# Mutating a minibinder against an Acetobacterium CpXC domain-containing protein

Target, a CpXC domain-containing protein from Acetobacterium: MATKKTIMRTCPECGAYFNVEAYEMVNATLDQAIREEVIFGRIFDFTCPVCGHRFRSPYSTAYKEMEKEYIIFLDLDDATDNCDEMISEEELIENQIKETQALFPTYRIRVVHDMMDLIEKIHIFSAGLNDKIITYLGYKIKDDVTLKMKTAKPPIQVNKALFDSLRGKEGQINFGLLSTSPKPIFVTTPTRDYEYLLKKSPLRHQFEEAEGLYQIDEGWAAGIDKVLIA

Starting binder, 85 residues: QKDKFGYLIIIFDSEILEKIKNGEVVTPEDLEEFFIIINDPDSKKRDRAIDFLEELIEDPKELKDLDESVERFMHRQKSYLDYFR

Structure prediction before any mutation:
């Protein structure tokens, strides 16, 4: 079941200020329909009661799947807005992590700061994949394609390569490029590249779970290449 | 450059995807518009691209899965493009 909260929003079109119902926690095991609402970002969509303008306004929340033993905290610097306690955002998140570790010691815990990263992690974990490896692959793909997309007419700015799905008989890992392109751009790489990183690469130990490491993003991935130099 | 991974870049055109869904004749020339390959340095990139397209045409499940990926990603992409406004 989902835990809910009330938050305040300002309509970006007319400036009206109103209350909306939002999720404090989403448990996709107990509410199977909610997973789709999260993946399509609909839990972040609101309709202004004054002018009818529809808009997307992400907020801090958490998403878990009990059977896959993971939880993802989305921290957008507003987690304390409905908290009566005088604590920092960092302290609140740390307390939630400690509570999770105490109740669910086998859970994989992640913290993300972007709705798109939340959705990506859900896809990665639903596919039963190691998100450290996928994040590293996405980083390498983005790094390589950025130069090519700058030569497009008009130039395409690439923000991220986000995991989408596993595809094909031969095992392809499908990434979507978050970019300024009006058309969807996907990049596929063979699952063999993932398996190499998992089993054979000199980097393979960098992809193991580590205590206290919850933020697995492009910044983290960029640091992995520096290990090869050392 | 031993650290580079092999991959395919695919740009989807909804017209070609609709032809496949409807069972309309799709030529090899129609399907070539799906592909840009950056890190596959030789003719093997075309072989990989052709294999992918053949799976897409021959397997209705792969076509359905691709269509769902496109729908999911268009929702993600719209949010990103709105950020630049």
């Amino acid at each position: 079941m989902a835990t809910k909260k009330t938050i305040m929003r300002t309509c970006p079109e007319c400036g009206a200020y109103f209350n909306v119902e939002a999720y404090e926690m989403v448990n996709a095991t107990l509410d199977q329909a909610i997973r789709e609402e999260v993946i399509f970002g609909r839990i972040f969509d609101f309709t202004c009661p004054v002018c009818g303008h529809r808009f997307r306004s992400p907020y801090s929340t958490a998403y878990k799947e009990m059977e896959k033993e993971y939880i993802i905290f989305l921290d957008l610097d507003d987690a304390t807005d409905n908290c009566d306690e005088m604590i920092s955002e960092e302290e609140l998140i740390e307390n939630q992590i400690k509570e999770t570790q105490a109740l669910f010691p086998t859970y994989r815990i992640r913290v993300v700061h972007d709705m798109m990263d939340l959705i990506e992690k859900i896809h990665i974990f639903s596919a039963g994949l190691n998100d450290k490896i996928i994040t590293y692959l996405g980083y390498k793909i983005k790094d390589d394609v950025t130069l090519k997309m700058k030569t497009a007419k008009p130039p395409i700015q690439v923000n991220k390569a986000l995991f989408d799905s596993l595809r094909g008989k031969e095992g392809q890992i499908n990434f979507g490029l978050l970019s300024t392109s009006p058309k969807p751009i996907f990049v596929t790489t063979p699952t063999r590249d993932y398996e190499y990183l998992l089993k054979k690469s000199p980097l393979r130990h960098q992809f193991e779970e580590a205590e206290g490491l919850y933020q697995i993003d492009e910044g983290w991935a960029a640091g992995i290449d520096k290990v090869l130099i050392a | 450059q031993k650290d580079k991974f092999g991959y395919l870049i695919i740009i989807f055109d909804s017209e070609i995807l609709e032809k496949i869904k409807n069972g309309e004749v799709v030529t090899p020339e129609d399907l070539e518009e799906f592909f840009i390959i950056i890190n596959d340095p030789d003719s093997k990139k075309r072989d990989r691209a052709i294999d992918f397209l053949e799976e897409l045409i021959e397997d209705p499940k792969e076509l359905k899965d691709l269509d769902e990926s496109v729908e999911r990603f268009m929702h993600r992409q719209k949010s990103y493009l709105d950020y630049f406004r």

The binder's first strand pairs with the target's strand at Phe186 to Thr188, beside a target helix carrying Val145 and Met149. The binder's fourth helix runs from the target's Arg167 past Phe186 toward Met116 and Arg56. Every structure and outcome here is computed, and none is measured. Each trial mutates the reference, meaning the best design so far, which is initially the starting binder.

1. Would phenylalanine 5 to tyrosine, isoleucine 10 to leucine, leucine 66 to isoleucine and valine 70 to leucine be expected to raise or lower binding? Lower it, most likely. In the reference, binder Phe5 nestles against target Tyr136, Leu137 and Leu197, binder Leu66 meets target Arg167, and binder Ile10 and Val70 engage target Phe186. The variant cannot be placed reliably, so no single mutation can be blamed.

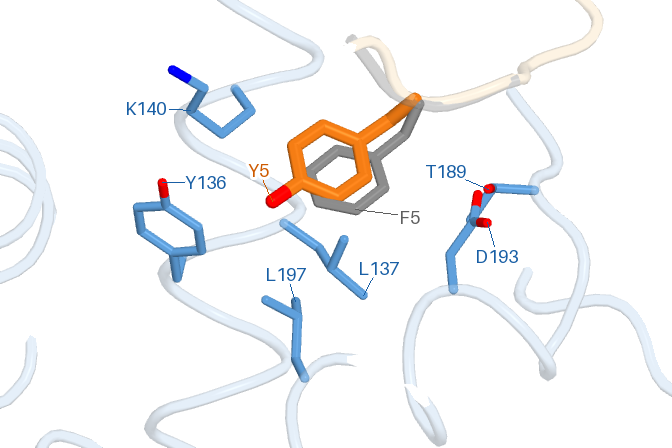
Phenylalanine 5 to tyrosine near target Tyr136, Leu137 and Leu197, with the old side chain gray, the new one orange and target residues blue. Each close-up shows one of several predicted models, with close polar atoms joined by dashes; the text follows the consensus of the predictions, so the two can differ.

2. Could glutamate 55 to tyrosine and tyrosine 80 to glutamine boost affinity? No, they are predicted to reduce it. Binder Glu55 lies against target Lys169, and binder Tyr80 covers target Asn159 and Leu178 to Thr180. Losing a favorable charge or a broad ring could each hurt, but the variant's position is too uncertain to tell.

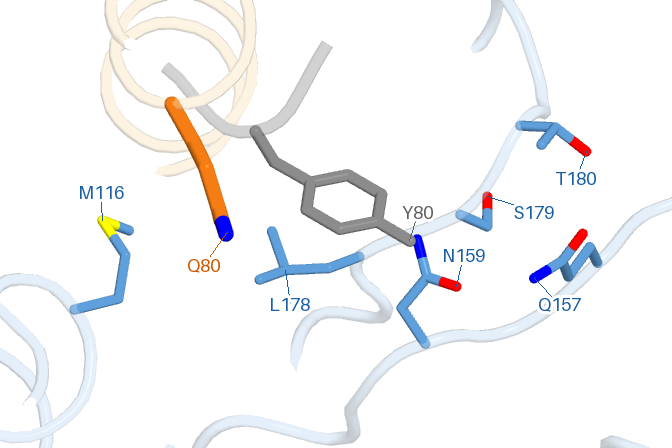
Tyrosine 80 to glutamine near target Asn159, Leu178 and Thr180.

3. What happens to binding with isoleucine 11 to leucine and leucine 66 to glutamine? Predicted binding decreases sharply. Binder Ile11 rests on target Lys183 and Ile185, and binder Leu66 on target Arg167. Leucine generally favors strands less than isoleucine does, which may matter here, although no dependable complex emerges to test that idea.

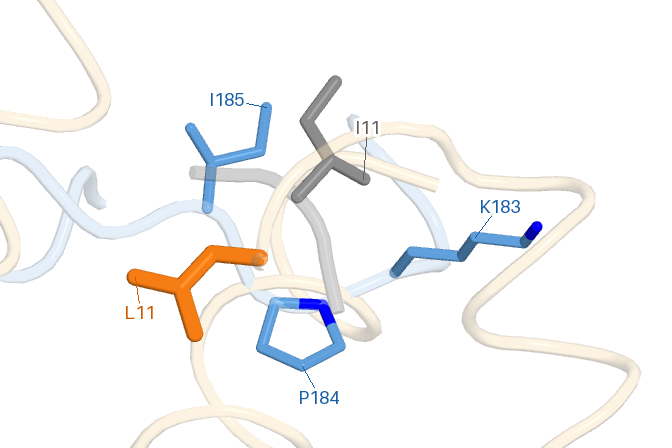
Isoleucine 11 to leucine, overlaid on the reference pose, near target Lys183, Pro184 and Ile185.

4. With isoleucine 11 to tryptophan, glutamate 55 to lysine, serine 69 to alanine and tyrosine 80 to histidine, is binding tightened or loosened? Loosened, by the look of the prediction. Binder Trp11 leaves target Lys183 and Ile185 for Ala152 and Ile156, while binder Lys55 loses touch with the like-charged target Lys169. Binder Ala69 cannot keep serine's hydrogen bond to target Asp164, and binder His80 retains only target Leu178. Any of these could contribute.

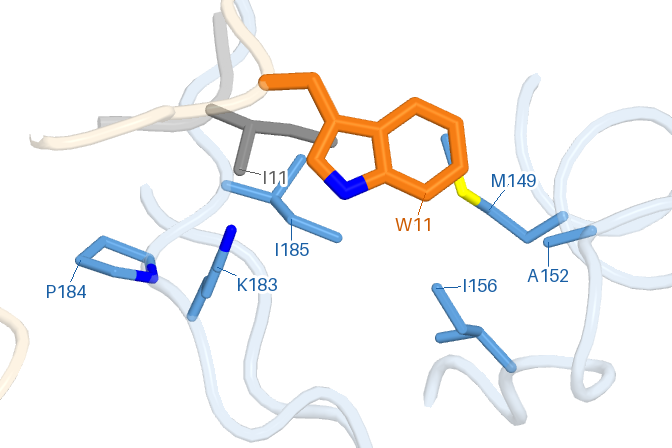
Isoleucine 11 to tryptophan near target Ala152, Ile156, Lys183 and Ile185.

5. Up, down or flat: binding after isoleucine 9 to valine and arginine 72 to tyrosine? Down, as modelled. Binder Ile9 sits against target Val145 and Met149, and binder Arg72 forms a salt bridge with target Asp164. Tyrosine cannot supply that positive charge, a plausible cause, though the variant's placement is unresolved.

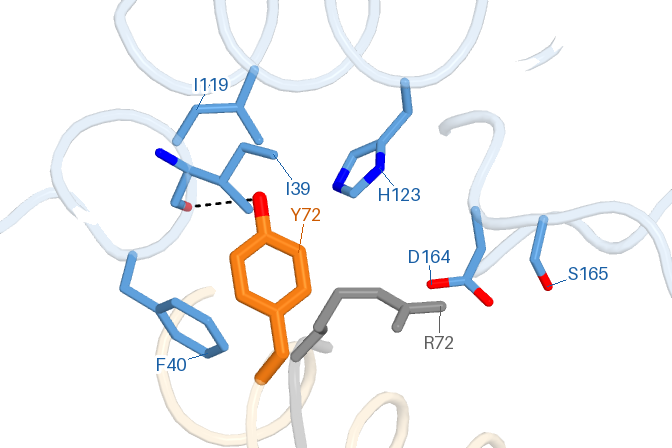
Arginine 72 to tyrosine near target Phe40, His123 and Asp164.

6. Is aspartate 65 to serine an upgrade over the reference? No, it is a predicted sideways move. Binder Asp65 hydrogen bonds to target Arg167 through its backbone, and serine also hydrogen bonds to that arginine. The negative charge appears dispensable, and the starting binder remains the reference.

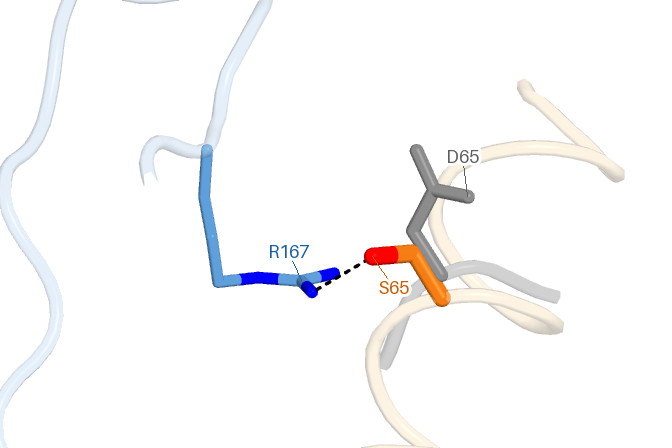
Aspartate 65 to serine beside target Arg167.

7. Would arginine 72 to isoleucine, phenylalanine 73 to valine, tyrosine 80 to methionine and leucine 81 to phenylalanine be expected to raise or lower binding? Lower it greatly, most likely. These mutations remove the binder's charged partner for target Asp164 and its rings against target Phe186 and Leu178, and add bulk beside target Thr180. Valine and isoleucine may also strain the helix. Without a credible pose, these effects cannot be separated.

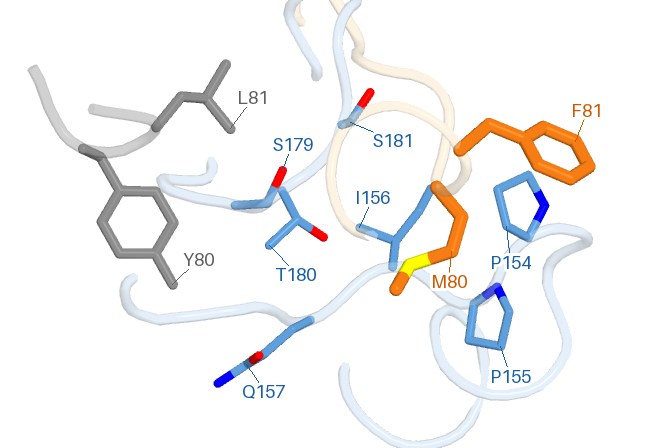
Tyrosine 80 to methionine and leucine 81 to phenylalanine, overlaid on the reference pose, near target Gln157, Ser179 and Thr180.

8. Could isoleucine 9 to leucine, isoleucine 11 to glutamate, leucine 66 to aspartate and glutamine 77 to phenylalanine boost affinity? No, a large reduction is predicted, with no trustworthy pose. The binder's strand loses isoleucines facing target Val145 and Ile185, and binder Phe77 cannot make glutamine's hydrogen bonds to the backbone of target Ser179 and Ser181. Placing acids near target Lys183 and Arg167 does not rescue the combination.

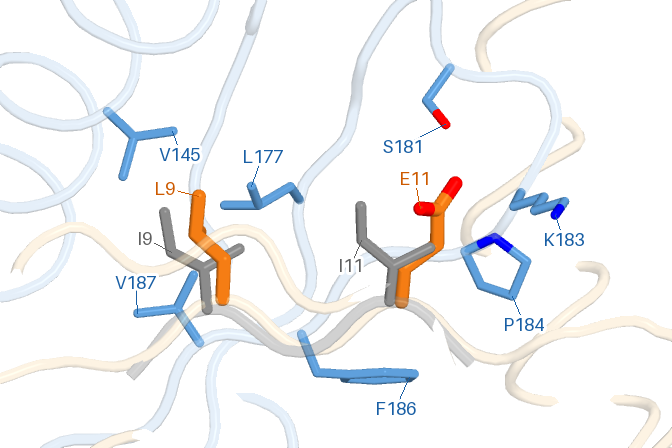
Isoleucine 9 to leucine and isoleucine 11 to glutamate near target Val145, Lys183 and Val187.

9. What happens to binding with phenylalanine 73 to leucine? Predicted binding increases, and this becomes the reference. Binder Leu73 keeps target Gly176 and Phe186 while trading Leu177 for Pro184, which binder Val70 now reaches too. The smaller hydrophobic side chain may let the helix settle more comfortably on the target's sheet.

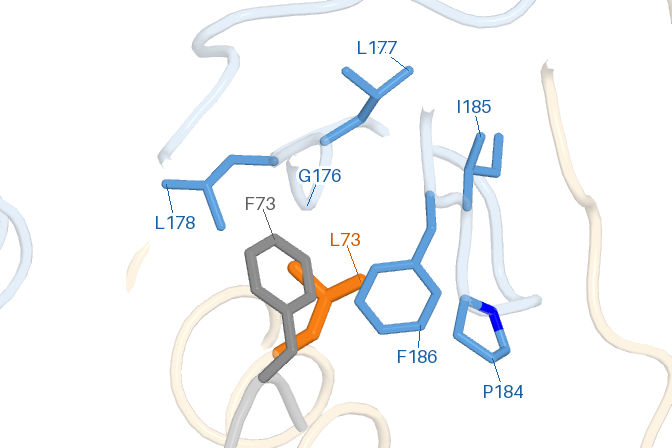
Phenylalanine 73 to leucine near target Gly176, Pro184 and Phe186.

10. With asparagine 39 to proline, is binding tightened or loosened? Seemingly neither, in the prediction. This binder loop position gives up a hydrogen bond to target Asp144 and leans on target Lys148 instead. The backbone of binder Gly6 also switches from target Thr189 to Asp193. The exchanges appear to balance, and the reference stands.

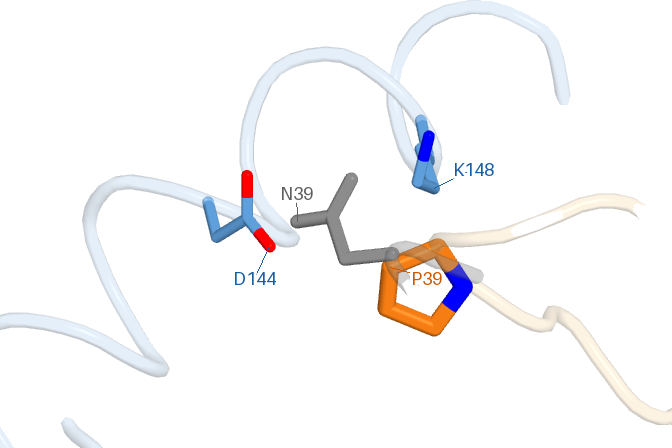
Asparagine 39 to proline near target Asp144 and Lys148.

11. Up, down or flat: binding after leucine 81 to asparagine? Up, as modelled, giving a new reference. Binder Leu81 touches target Thr180, whereas asparagine makes no lasting contact. Elsewhere, binder Arg76 gains target Leu162 and binder Glu62 bonds to the backbone of target Gly168, but binder Gln77 loses its bond to target Ser181. A polar residue may suit this edge better, though the contacts do not clearly explain the gain.

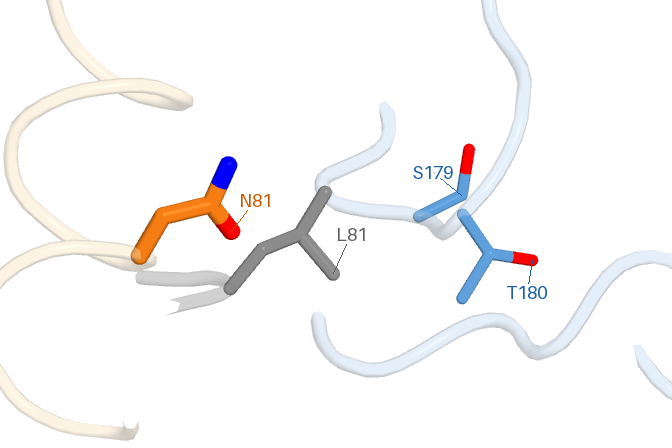
Leucine 81 to asparagine near target Ser179 and Thr180.

12. Are isoleucine 9 to valine and arginine 76 to glutamine an upgrade? No, they are a predicted sideways move and are not kept. Binder Val9 retains target Val187 but loses Val145 and Met149. Binder Gln76 only grazes target Leu162 and lacks arginine's hydrogen bond to the backbone of target Phe163. Tolerance of valine here points toward the loss of binder Arg72 as the problem in trial 5.

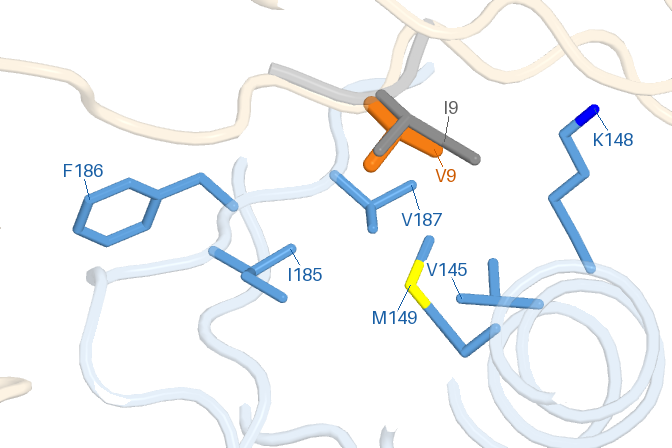
Isoleucine 9 to valine near target Val145, Met149 and Val187.

13. Would glycine 6 to aspartate, valine 70 to isoleucine, arginine 76 to leucine and serine 79 to tyrosine be expected to raise or lower binding? Raise it, most likely, and all four enter the reference. Binder Asp6 adds a salt bridge to target Arg192, while binder Ile70 stays on target Phe186. Binder Leu76 shifts from target Leu162 to Met116, and binder Tyr79 replaces serine's hydrogen bond to target Arg56 with packing against Arg56, Met115 and Met116. Charge pairing and covering the methionines both plausibly help, but neither is tested alone.

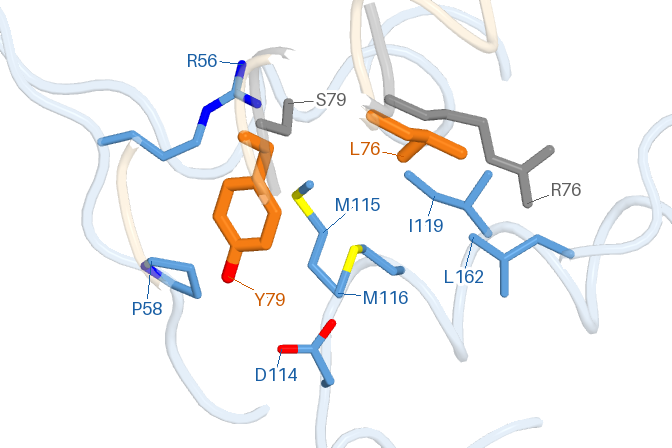
Arginine 76 to leucine and serine 79 to tyrosine near target Arg56, Met115 and Met116.

14. Could leucine 8 to valine, aspartate 40 to glutamate, leucine 76 to isoleucine and phenylalanine 84 to isoleucine boost affinity? No, predicted binding stays level, so the reference holds. Binder Val8 preserves the backbone pairing with target Thr188, and binder position 40 has no stable contact either way. Binder Ile76 keeps target Met116, while binder Ile84 lets it go, apparently at little cost.

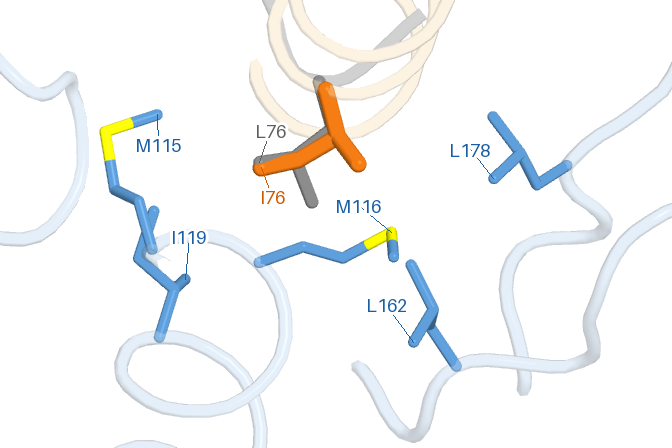
Leucine 76 to isoleucine near target Met115, Met116 and Ile119.

15. What happens to binding with isoleucine 9 to valine, aspartate 13 to asparagine, arginine 48 to alanine and leucine 73 to histidine? Predicted binding stays put, as does the reference. Binder Val9 withdraws from target Val145 and Met149, binder Asn13 loses the salt bridge to target Lys183, and binder Ala48 drops faint contacts around target Thr188. Binder His73 keeps leucine's partners and adds target Leu177 and Leu178, perhaps offsetting those losses.

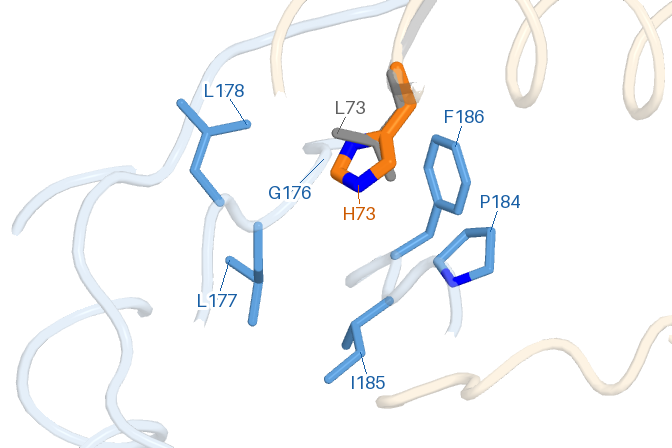
Leucine 73 to histidine near target Leu177, Leu178 and Phe186.

16. With leucine 66 to lysine and tyrosine 79 to tryptophan, is binding tightened or loosened? Loosened, according to the prediction. Binder Lys66, like leucine, only brushes target Arg167, but brings a like charge near it. Binder Trp79 keeps target Arg56 and Met115 while exchanging Met116 for Gly41 and Ile119. Either repulsion or the displaced ring could be responsible.

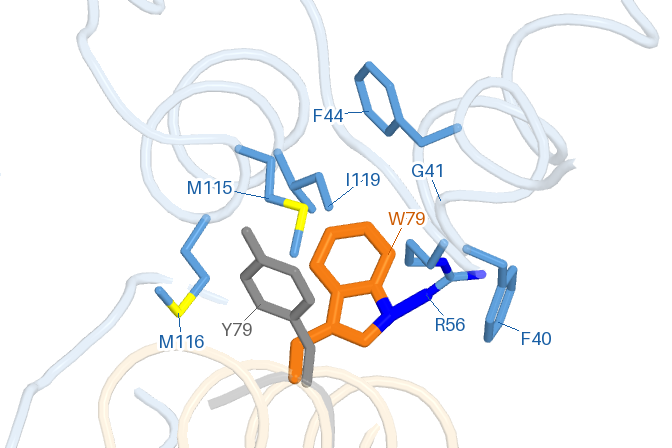
Tyrosine 79 to tryptophan near target Arg56, Met115, Met116 and Ile119.

17. Up, down or flat: binding after isoleucine 37 to glycine and leucine 66 to glutamine? Up, as modelled, and both join the reference. Binder Gln66 lies along target Arg167 and hydrogen bonds to it, which leucine's side chain cannot do. Binder position 37 has no persistent contact before or after, though glycine could help by relaxing its loop. Glutamine's success in this pair casts suspicion on binder Leu11 in trial 3, although the surrounding sequence differs.

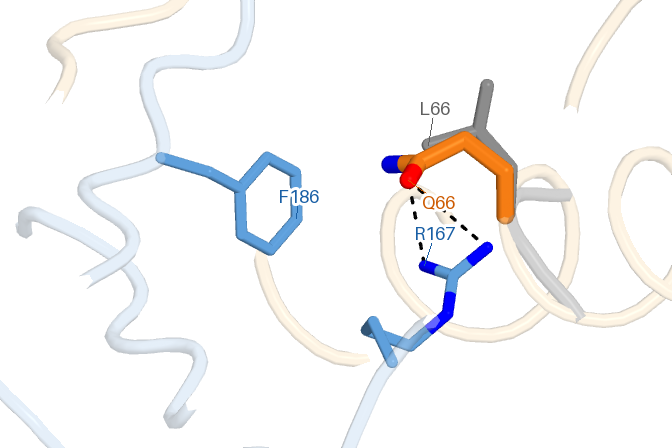
Leucine 66 to glutamine near target Arg167 and Phe186.

18. Is phenylalanine 12 to tyrosine an upgrade? No, it is a predicted sideways move and is not kept. Either binder ring rests on target Pro184 and Phe186, with the backbone hydrogen bond to Pro184 intact. The added hydroxyl finds no evident partner.

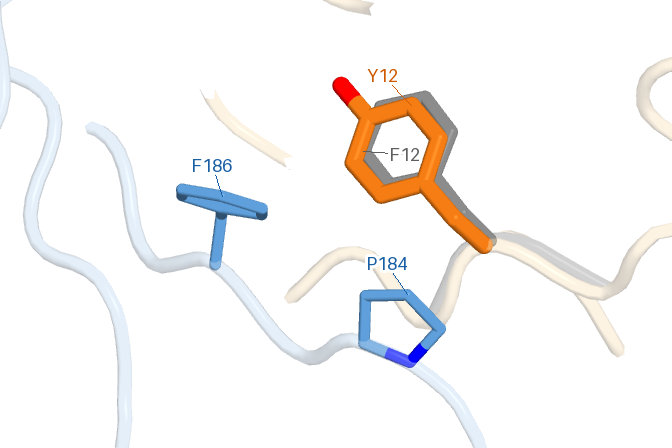
Phenylalanine 12 to tyrosine near target Pro184 and Phe186.

The best design comes from trial 17 and carries Asp6, Gly37, Gln66, Ile70, Leu73, Leu76, Tyr79 and Asn81. It is predicted to bind far better than the starting binder, with a confidently modelled interface.

Final binder: QKDKFDYLIIIFDSEILEKIKNGEVVTPEDLEEFFIGINDPDSKKRDRAIDFLEELIEDPKELKDQDESIERLMHLQKYYNDYFR

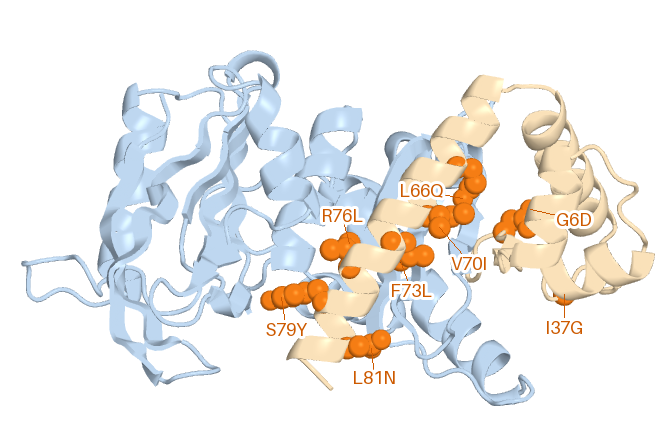
The final complex, with the target pale blue, the binder pale orange and side chains that differ from the start as orange spheres.

The predictions favor a binder whose strand pairs through positions 8, 10 and 12 with target Thr188, Phe186 and Pro184. Around that pairing, they favor binder Phe5 against target Tyr136 and Leu137, isoleucine or valine at binder position 9, isoleucine at 11 and an aromatic ring at 12.

Along the binder's helix, the favored design puts medium hydrophobic side chains at 70 and 73 over target Phe186, with leucine preferred to phenylalanine at 73. Binder Leu76, Tyr79 and Tyr80 cover the patch around target Met116, while binder position 81 does better as asparagine than leucine. Polar partners complete the interface: binder Asp6 for target Arg192, binder Gln66 for target Arg167, binder Ser69 and Arg72 for target Asp164, and binder Gln77 for the backbone of target Ser179 and Ser181.

The predictions discourage replacing binder Ile11, Arg72 or Tyr80, placing lysine beside target Arg167 or Lys169, and enlarging binder Tyr79 to tryptophan. Each warning comes from combined mutations, so it is less certain than the isolated predicted gains at binder positions 73 and 81.